Side-chain swaps in a minibinder against a bacterial NUDIX protein

The target was a bacterial NUDIX domain-containing protein, possibly one domain of a longer chain. Its site was a surface of strands rich in aromatic and aliphatic side chains, bordered by loops and helices carrying charged ones.

Target sequence: MSGKSAANSAADTSWESDGPRTHRVAVGAYIFREGRVLLVKRMNPPYTFAPPGGRLNVGEDPETGLRREVREETGLEIELLGLAHYWYGSMDGAKPELLCMNFLAESAEEDVRLSDEHSASVWASRADIESGTIQTLDEKGYGYRPEDILLAFDLYLQRQGVAR

The starting binder was a helical minibinder of 88 residues: QYERYKPTEEQQKQAIQFVTNLVKAYDEELENFLEEVGPSEEKKEEKSEIFERVFDKMMAKIDFSNLNAETFEKFVEALKKSLLKEIQ

Modelled complex:
Amino acid sequence: MSGKSAANSAADTSWESDGPRTHRVAVGAYIFREGRVLLVKRMNPPYTFAPPGGRLNVGEDPETGLRREVREETGLEIELLGLAHYWYGSMDGAKPELLCMNFLAESAEEDVRLSDEHSASVWASRADIESGTIQTLDEKGYGYRPEDILLAFDLYLQRQGVAR
Amino acid sequence: QYERYKPTEEQQKQAIQFVTNLVKAYDEELENFLEEVGPSEEKKEEKSEIFERVFDKMMAKIDFSNLNAETFEKFVEALKKSLLKEIQ
Repeated sequence: MSGKSAANSAADTSWESDGPRTHRVAVGAYIFREGRVLLVKRMNPPYTFAPPGGRLNVGEDPETGLRREVREETGLEIELLGLAHYWYGSMDGAKPELLCMNFLAESAEEDVRLSDEHSASVWASRADIESGTIQTLDEKGYGYRPEDILLAFDLYLQRQGVAR
Repeated sequence: QYERYKPTEEQQKQAIQFVTNLVKAYDEELENFLEEVGPSEEKKEEKSEIFERVFDKMMAKIDFSNLNAETFEKFVEALKKSLLKEIQ
């Protein structure tokens, strides 16, 4: 999601900024390491944990934009494994709505260096998500639904070949 | 509030390609359009007609035959409406 330099240094002013004029498109990454997924706590509404990501810049394809966002927000380099799902709508009730592409990824690095756009990070287990210990939805129901994050765990395990 | 879609493997490729093509077409066609018409209030009707042509040209470069049509139609309509608002 955008914020001061939330991926796009100019995206803070919403749809009127110098960022991508046509792009109501965002990208996010479910970054896995040792059976856990990285979530970062947003500094803009909803103030919940979400996969790192942000809006695409002008001229920026999805994979390039995702690597940029993850690097800027977390300091991590990632290996992309494919698209987990996409959604259309709004995480915070704000207009205009977005198309968001969420990818599966891996990181060999554990140490997260957060940008100013996020206040905390966590490597969440499946159980953490199932139990609701980590807040991914706010009190109005905005944010990432736990079932979408759990879907990412399922898809990741399928790619690891564990189900065989 | 959002509508999640879990694409098949083939649909994943097409969704990524759709967005990649959209972003590139936006750079090539819409950026030139915005530079030509500028921020002026005159020629509002002409701006809308030019925008529609440019947007249709962008969309013609994109193949989304196997994508979830409803999700992408809503997105395309919202994007078009948002861009029309920016040029007016």

All structures and binding outcomes described here were computed, and none was measured.

The first candidate combined Arg4→Lys, Tyr26→Asn and Ser82→Asp. Of the two, the starting design and this variant, the better predicted binder was the starting design. In the binder's N-terminal loop, Arg4 had formed a salt bridge with target Asp148 and lain against His85 and Leu151. Tyr26, in the first helix, had hydrogen-bonded to the target backbone at Arg21 and Thr22, and Ser82, in the third, to target Arg24. The variant could not be placed reliably, and any of the three swaps could have been responsible.

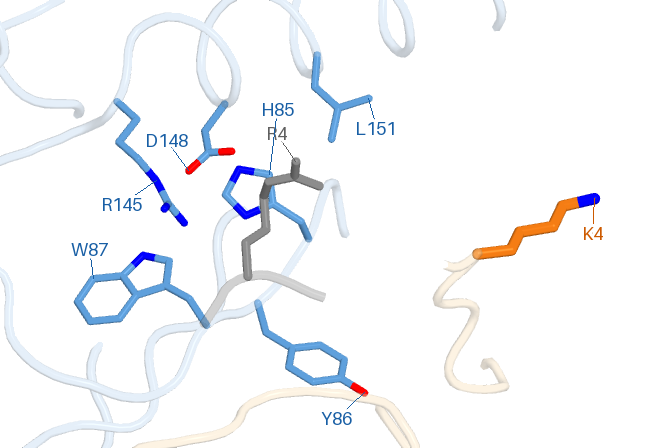
Arg4→Lys overlaid on the earlier pose near target His85, Asp148 and Leu151, with the old side chain gray, the new one orange and target residues blue. In every panel, a dashed line is a polar contact in that particular model; the text follows the consensus of the predictions, so the two can differ.

The interaction made by the next candidate, Ala15→Lys, was predicted to lose strength against the starting design. Ala15, in the first helix, had rested against target Tyr86. No dependable pose emerged for the variant, but a long, charged side chain probably fitted poorly where a methyl group had met an aromatic ring.

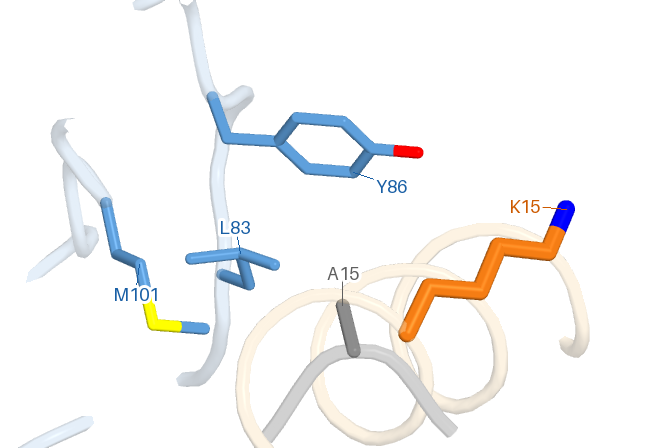
Ala15→Lys overlaid on the earlier pose, with target Leu83, Tyr86 and Met101.

When Lys6→Tyr was introduced, the modelled complex was about as tight as before. In the N-terminal loop, lysine had touched target Leu151. Tyrosine kept that contact, reached target His85 and Asp148, and hydrogen-bonded to Arg145 and Asp148. Binder Tyr2 also gained contact with target Ser90, while binder Arg4 lost its packing against Asp148. The gains and the loss may have offset each other, and the swap was not kept.

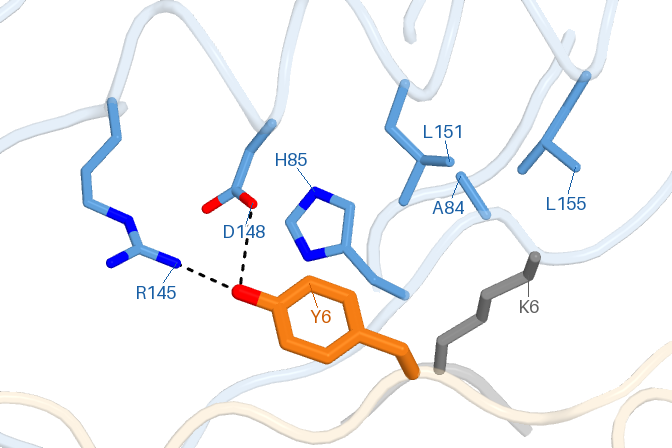
Lys6→Tyr with target His85, Arg145, Asp148 and Leu151.

For Lys6→Arg, Asp27→Glu and Leu83→Phe together, the computed binding verdict was unfavorable. Besides the contact of binder Lys6 with target Leu151, these swaps involved Asp27 of the first helix, which had touched target Val58 and hydrogen-bonded to the Gly59 backbone. Binder Leu83 had only grazed target Arg21 and Thr22. A longer acid might have misplaced the hydrogen bond, but the new pose was uncertain and the effects could not be separated.

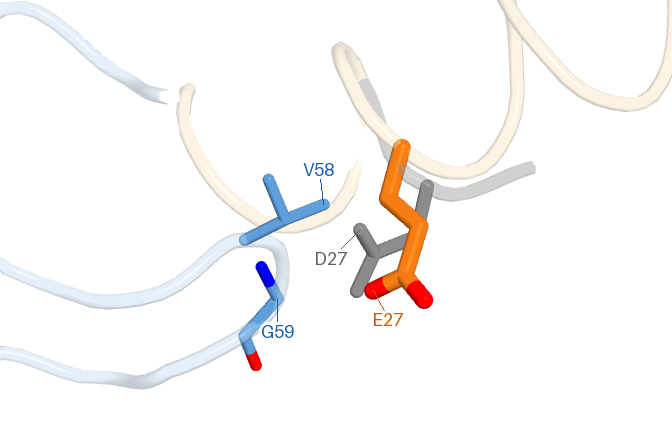
Asp27→Glu beside target Val58 and Gly59.

Introducing Ile16→Lys into the binder decreased its predicted affinity, so the starting design remained the best so far. From the first helix, Ile16 had packed against Met101 and Phe103 on a target strand. The lysine's position could not be established, though burying a charge on this nonpolar patch would likely be costly.

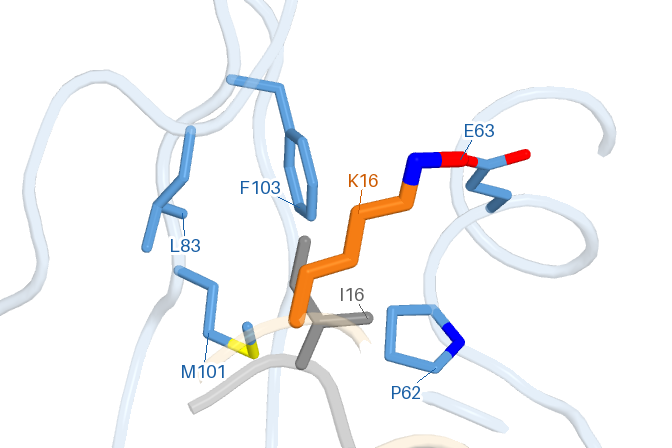
Ile16→Lys with target Pro62, Leu83, Met101 and Phe103.

The binder with Glu3→Arg, Phe64→Tyr and Leu79→Val was predicted to outbind the starting design and became the best design so far. In the third helix, Leu79 had only brushed target Thr22, His23 and Arg24, whereas valine settled against target Leu99. Of the two loop positions, residue 3 stayed in marginal contact with target Tyr86 and Trp87, and residue 64 made no lasting contact before or after. The pose shifted, and binder Tyr26 lost its packing against target His23. The new nonpolar contact may have helped, but no swap was tested alone, and all three were carried forward.

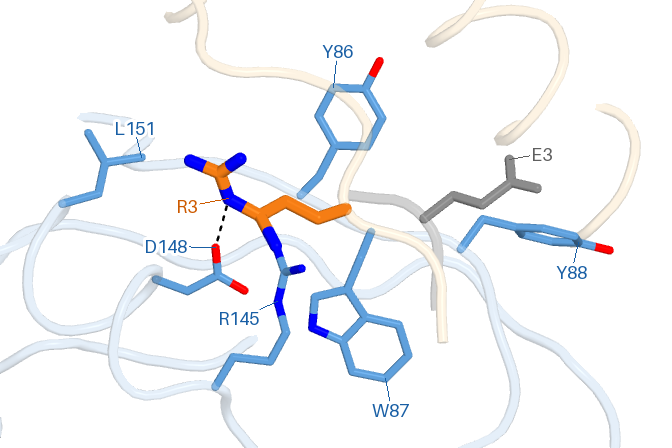
Glu3→Arg near target Tyr86, Trp87, Tyr88 and Asp148.

Between the best design so far and its Glu86→Pro variant, the better predicted binder was the former, by a wide margin. Near the end of the third helix, Glu86 had lain against target His23 and Arg24 and hydrogen-bonded to the Arg24 backbone. The variant gave no trustworthy pose. Proline lacks both a carboxylate and a backbone NH, so it may have removed that bond and distorted the helix.

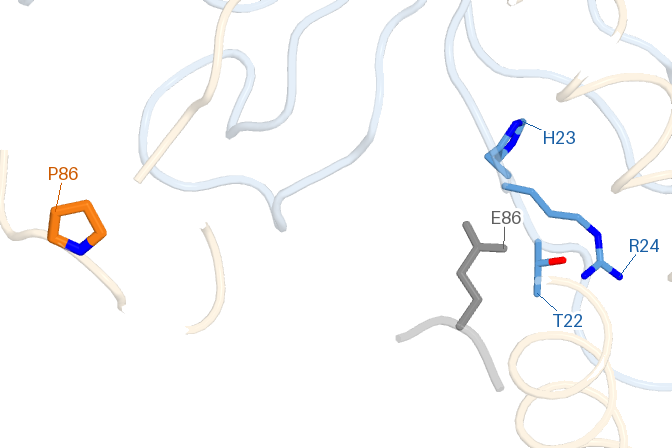
Glu86→Pro overlaid on the earlier pose, with target Thr22, His23 and Arg24.

The interaction made by the Glu36→Ala candidate gained a great deal of predicted strength over the best design so far, and the swap was kept. Neither side chain at this position, late in the first helix, made steady contact with the target, so contacts did not explain the gain. Alanine favors helices, and removing a charge from a glutamate-rich stretch may have steadied the binder itself.

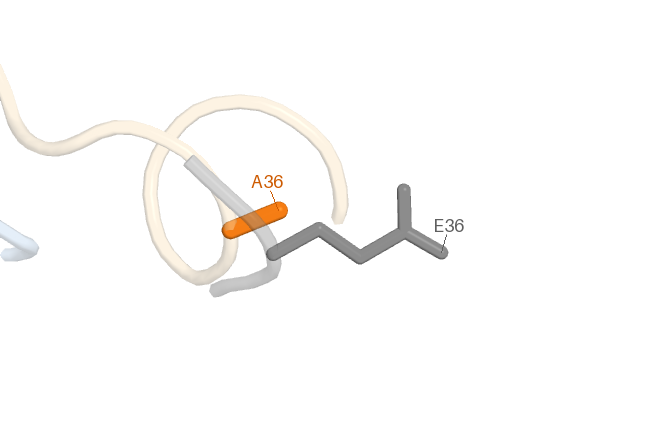
Glu36→Ala, with no target residue close enough to be drawn.

When Leu30→Lys was introduced, the modelled complex was far weaker. Leu30, in the first helix, had no persistent target contact, and the variant's placement was unreliable. One possible reading was that the leucine supported the binder's own hydrophobic packing, which a charged side chain would upset.

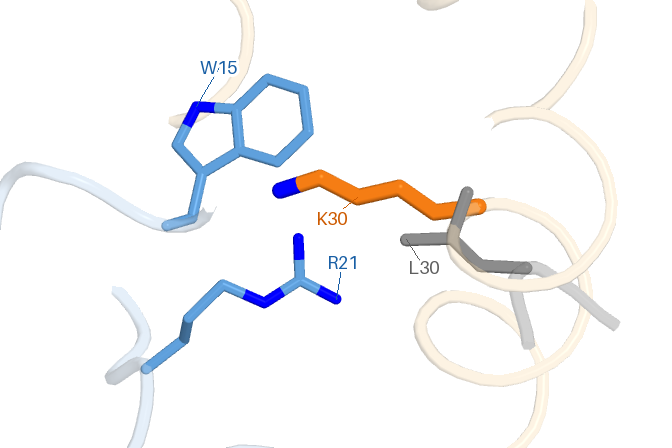
Leu30→Lys with target Trp15 and Arg21.

For the candidate carrying Glu9→Pro, Glu31→Lys and Ser48→Ile, the computed binding verdict was strongly unfavorable. Glu9, early in the first helix, had skimmed target Arg159, while proline made no steady contact. Positions 31 and 48, in the first and second helices, made none in either design. The pose nevertheless moved. Binder Arg4 gained contact with target His85, but binder Phe75 and Ser82 lost their hydrogen bonds to target Tyr86 and Arg24, respectively, and binder Lys81 left target Tyr88. The harm appeared indirect and could not be assigned to one swap.

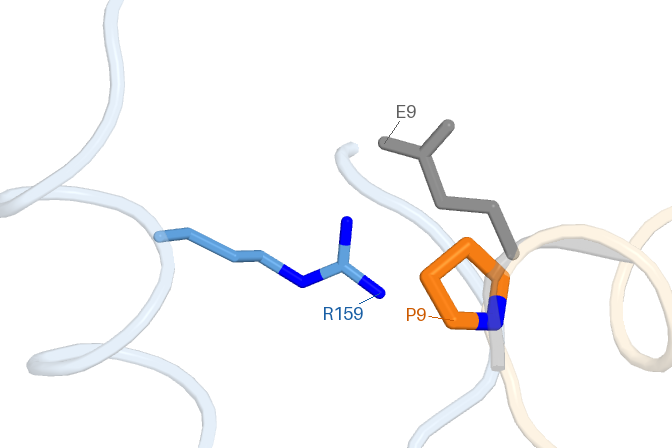
Glu9→Pro near target Arg159.

Introducing Glu35→Gln, Ser40→Asp and Glu41→Met into the binder greatly decreased its predicted affinity. These positions, late in the first helix and in the following loop, had no regular contact with the target before or after. The binder shifted, however, and its Ser82 lost packing against target Tyr88, Leu98 and Leu99. That loss may have mattered, though the contacts did not show how the swaps brought it about.

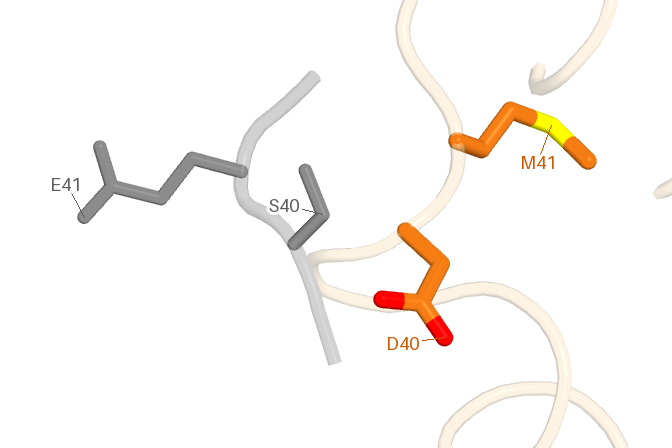
Glu41→Met and Ser40→Asp, with the old binder overlaid on the new pose and no target residue near enough to draw.

The binder with Lys6→Leu was predicted to outbind the best design so far and replaced it. By this stage Lys6 lay against target Gln158, whereas leucine packed against target Tyr86. Nearby, binder Arg3 gained a salt bridge with target Asp148, and binder Arg4 formed a backbone-to-backbone hydrogen bond with Tyr86, although binder Gln12 lost its bond to the backbone of target Leu83. A nonpolar side chain on the aromatic ring plausibly seated the whole loop better. Tyrosine had brought no benefit here, but it had met different target residues in the earlier pose.

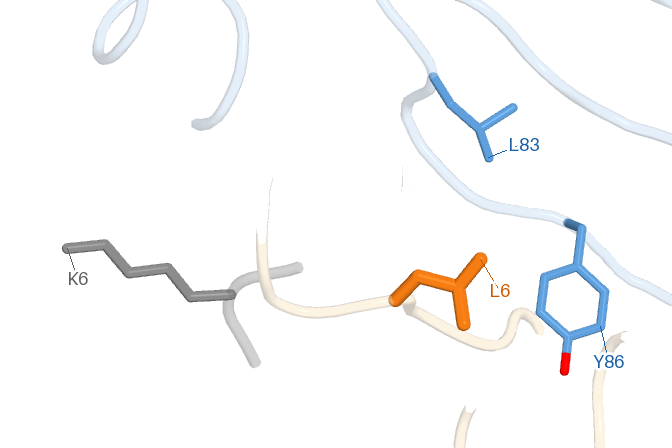
Lys6→Leu with target Leu83 and Tyr86, the old binder overlaid on the new pose.

Leu30→Lys was then tried on this updated design. Of the two, the best design so far was much the better predicted binder. Neither residue held a contact with the target, but the pose changed. The binder lost the Arg3 salt bridge to target Asp148 and the Arg4 backbone bond to target Tyr86. Instead, its Arg4 lay against target His85 and Asp148, and its Tyr2 against target Trp87. A large loss in both backgrounds supported a structural role for Leu30.

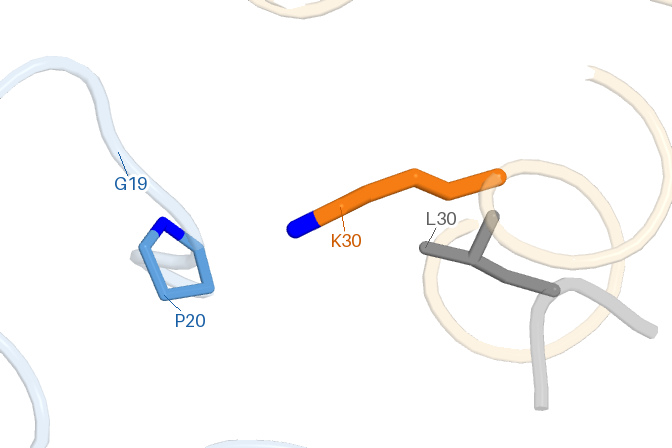
Leu30→Lys with target Gly19 and Pro20.

The interaction made by the Val23→Gly candidate lost much of its predicted strength against the best design so far. Val23, midway along the first helix, had packed against target His23, while glycine scarcely reached His23, Val58 or Gly59. The binder moved, its first two residues gaining contacts with target Trp87, Gly89 and Ser90 as the Arg3 salt bridge and Arg4 backbone bond disappeared. Glycine probably both left a gap and loosened the helix.

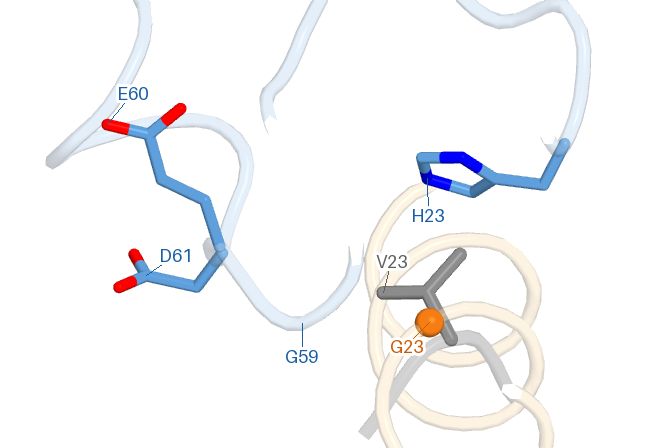
Val23→Gly with target His23, Gly59, Glu60 and Asp61.

When Lys74→Ile was introduced, the modelled complex was much weaker. In the third helix, lysine had made only glancing contact with target Tyr86, and isoleucine packed against target Tyr88. The pose shifted, binder Tyr2 met target Trp87, and binder Arg4 took over the Asp148 salt bridge from Arg3 while losing its backbone bond to Tyr86. The added hydrophobic contact apparently did not repay the rearrangement of the loop.

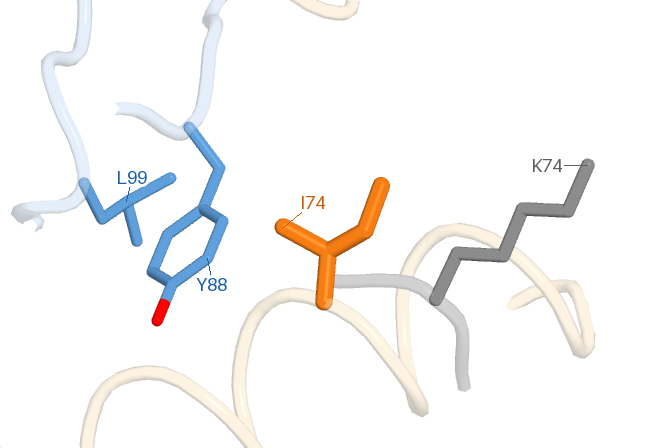
Lys74→Ile with target Tyr88 and Leu99, the old binder overlaid on the new pose.

For Thr20→Val, Ala78→Gly and Lys85→Leu together, the computed binding verdict was heavily unfavorable. Thr20, in the first helix, had touched target Asp61. In the third helix, Ala78 had rested on target Tyr88, and Lys85 had formed a salt bridge with target Glu97. The swaps removed a hydroxyl near an acid, a methyl against a ring and half of a charge pair. Each was a plausible cost, but the variant had no reliable pose and none was isolated.

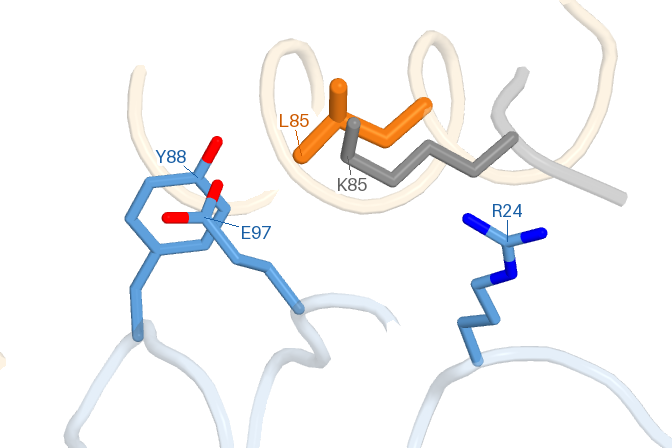
Lys85→Leu with target Arg24, Tyr88 and Glu97.

The best design overall carried Glu3→Arg, Lys6→Leu, Glu36→Ala, Phe64→Tyr and Leu79→Val. It was predicted to bind far better than the starting design, and its interface was modelled with confidence.

Final sequence: QYRRYLPTEEQQKQAIQFVTNLVKAYDEELENFLEAVGPSEEKKEEKSEIFERVFDKMMAKIDYSNLNAETFEKFVEAVKKSLLKEIQ

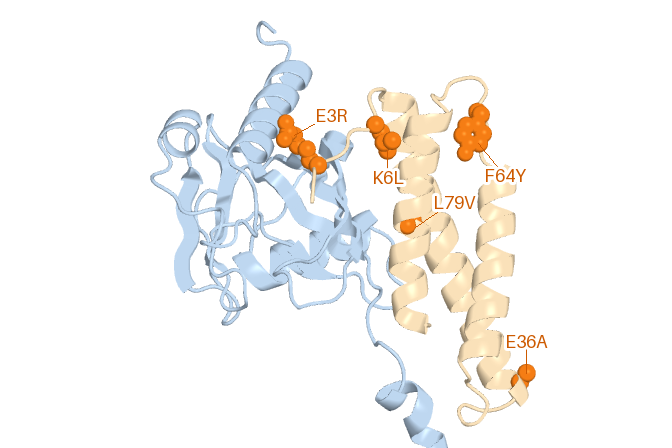
The whole final complex, with the target pale blue, the binder pale orange and the side chains that differ from the start as orange spheres.

Taken together, the predictions favored a binder that covered the target's strands with nonpolar side chains and met their surroundings with polar ones. In the N-terminal loop, this meant leucine at position 6 and the backbone of residue 4 on target Tyr86, with Arg3 paired to target Asp148. In the first helix, aliphatic Ile16, Val19 and Val23 covered target Leu83, Phe103, Pro62, Met101 and His23, while Asp27 hydrogen-bonded to target His23 and Gly59. In the third helix, Phe75, Ala78 and Val79 met target Tyr86, Tyr88 and Leu99, Ser82 and Glu86 bonded to the backbone of target Arg24, and Lys85 supplied a positive charge for target Glu97. Many of these preferences rested on modelled contacts or combined swaps alone.

Away from the interface, the predictions favored alanine at binder position 36 and leucine at 30. They disfavored lysine at 15, 16 or 30, glycine at 23, isoleucine at 74 and proline at 86, and they did not reliably reward a new contact that came with the loss of existing ones.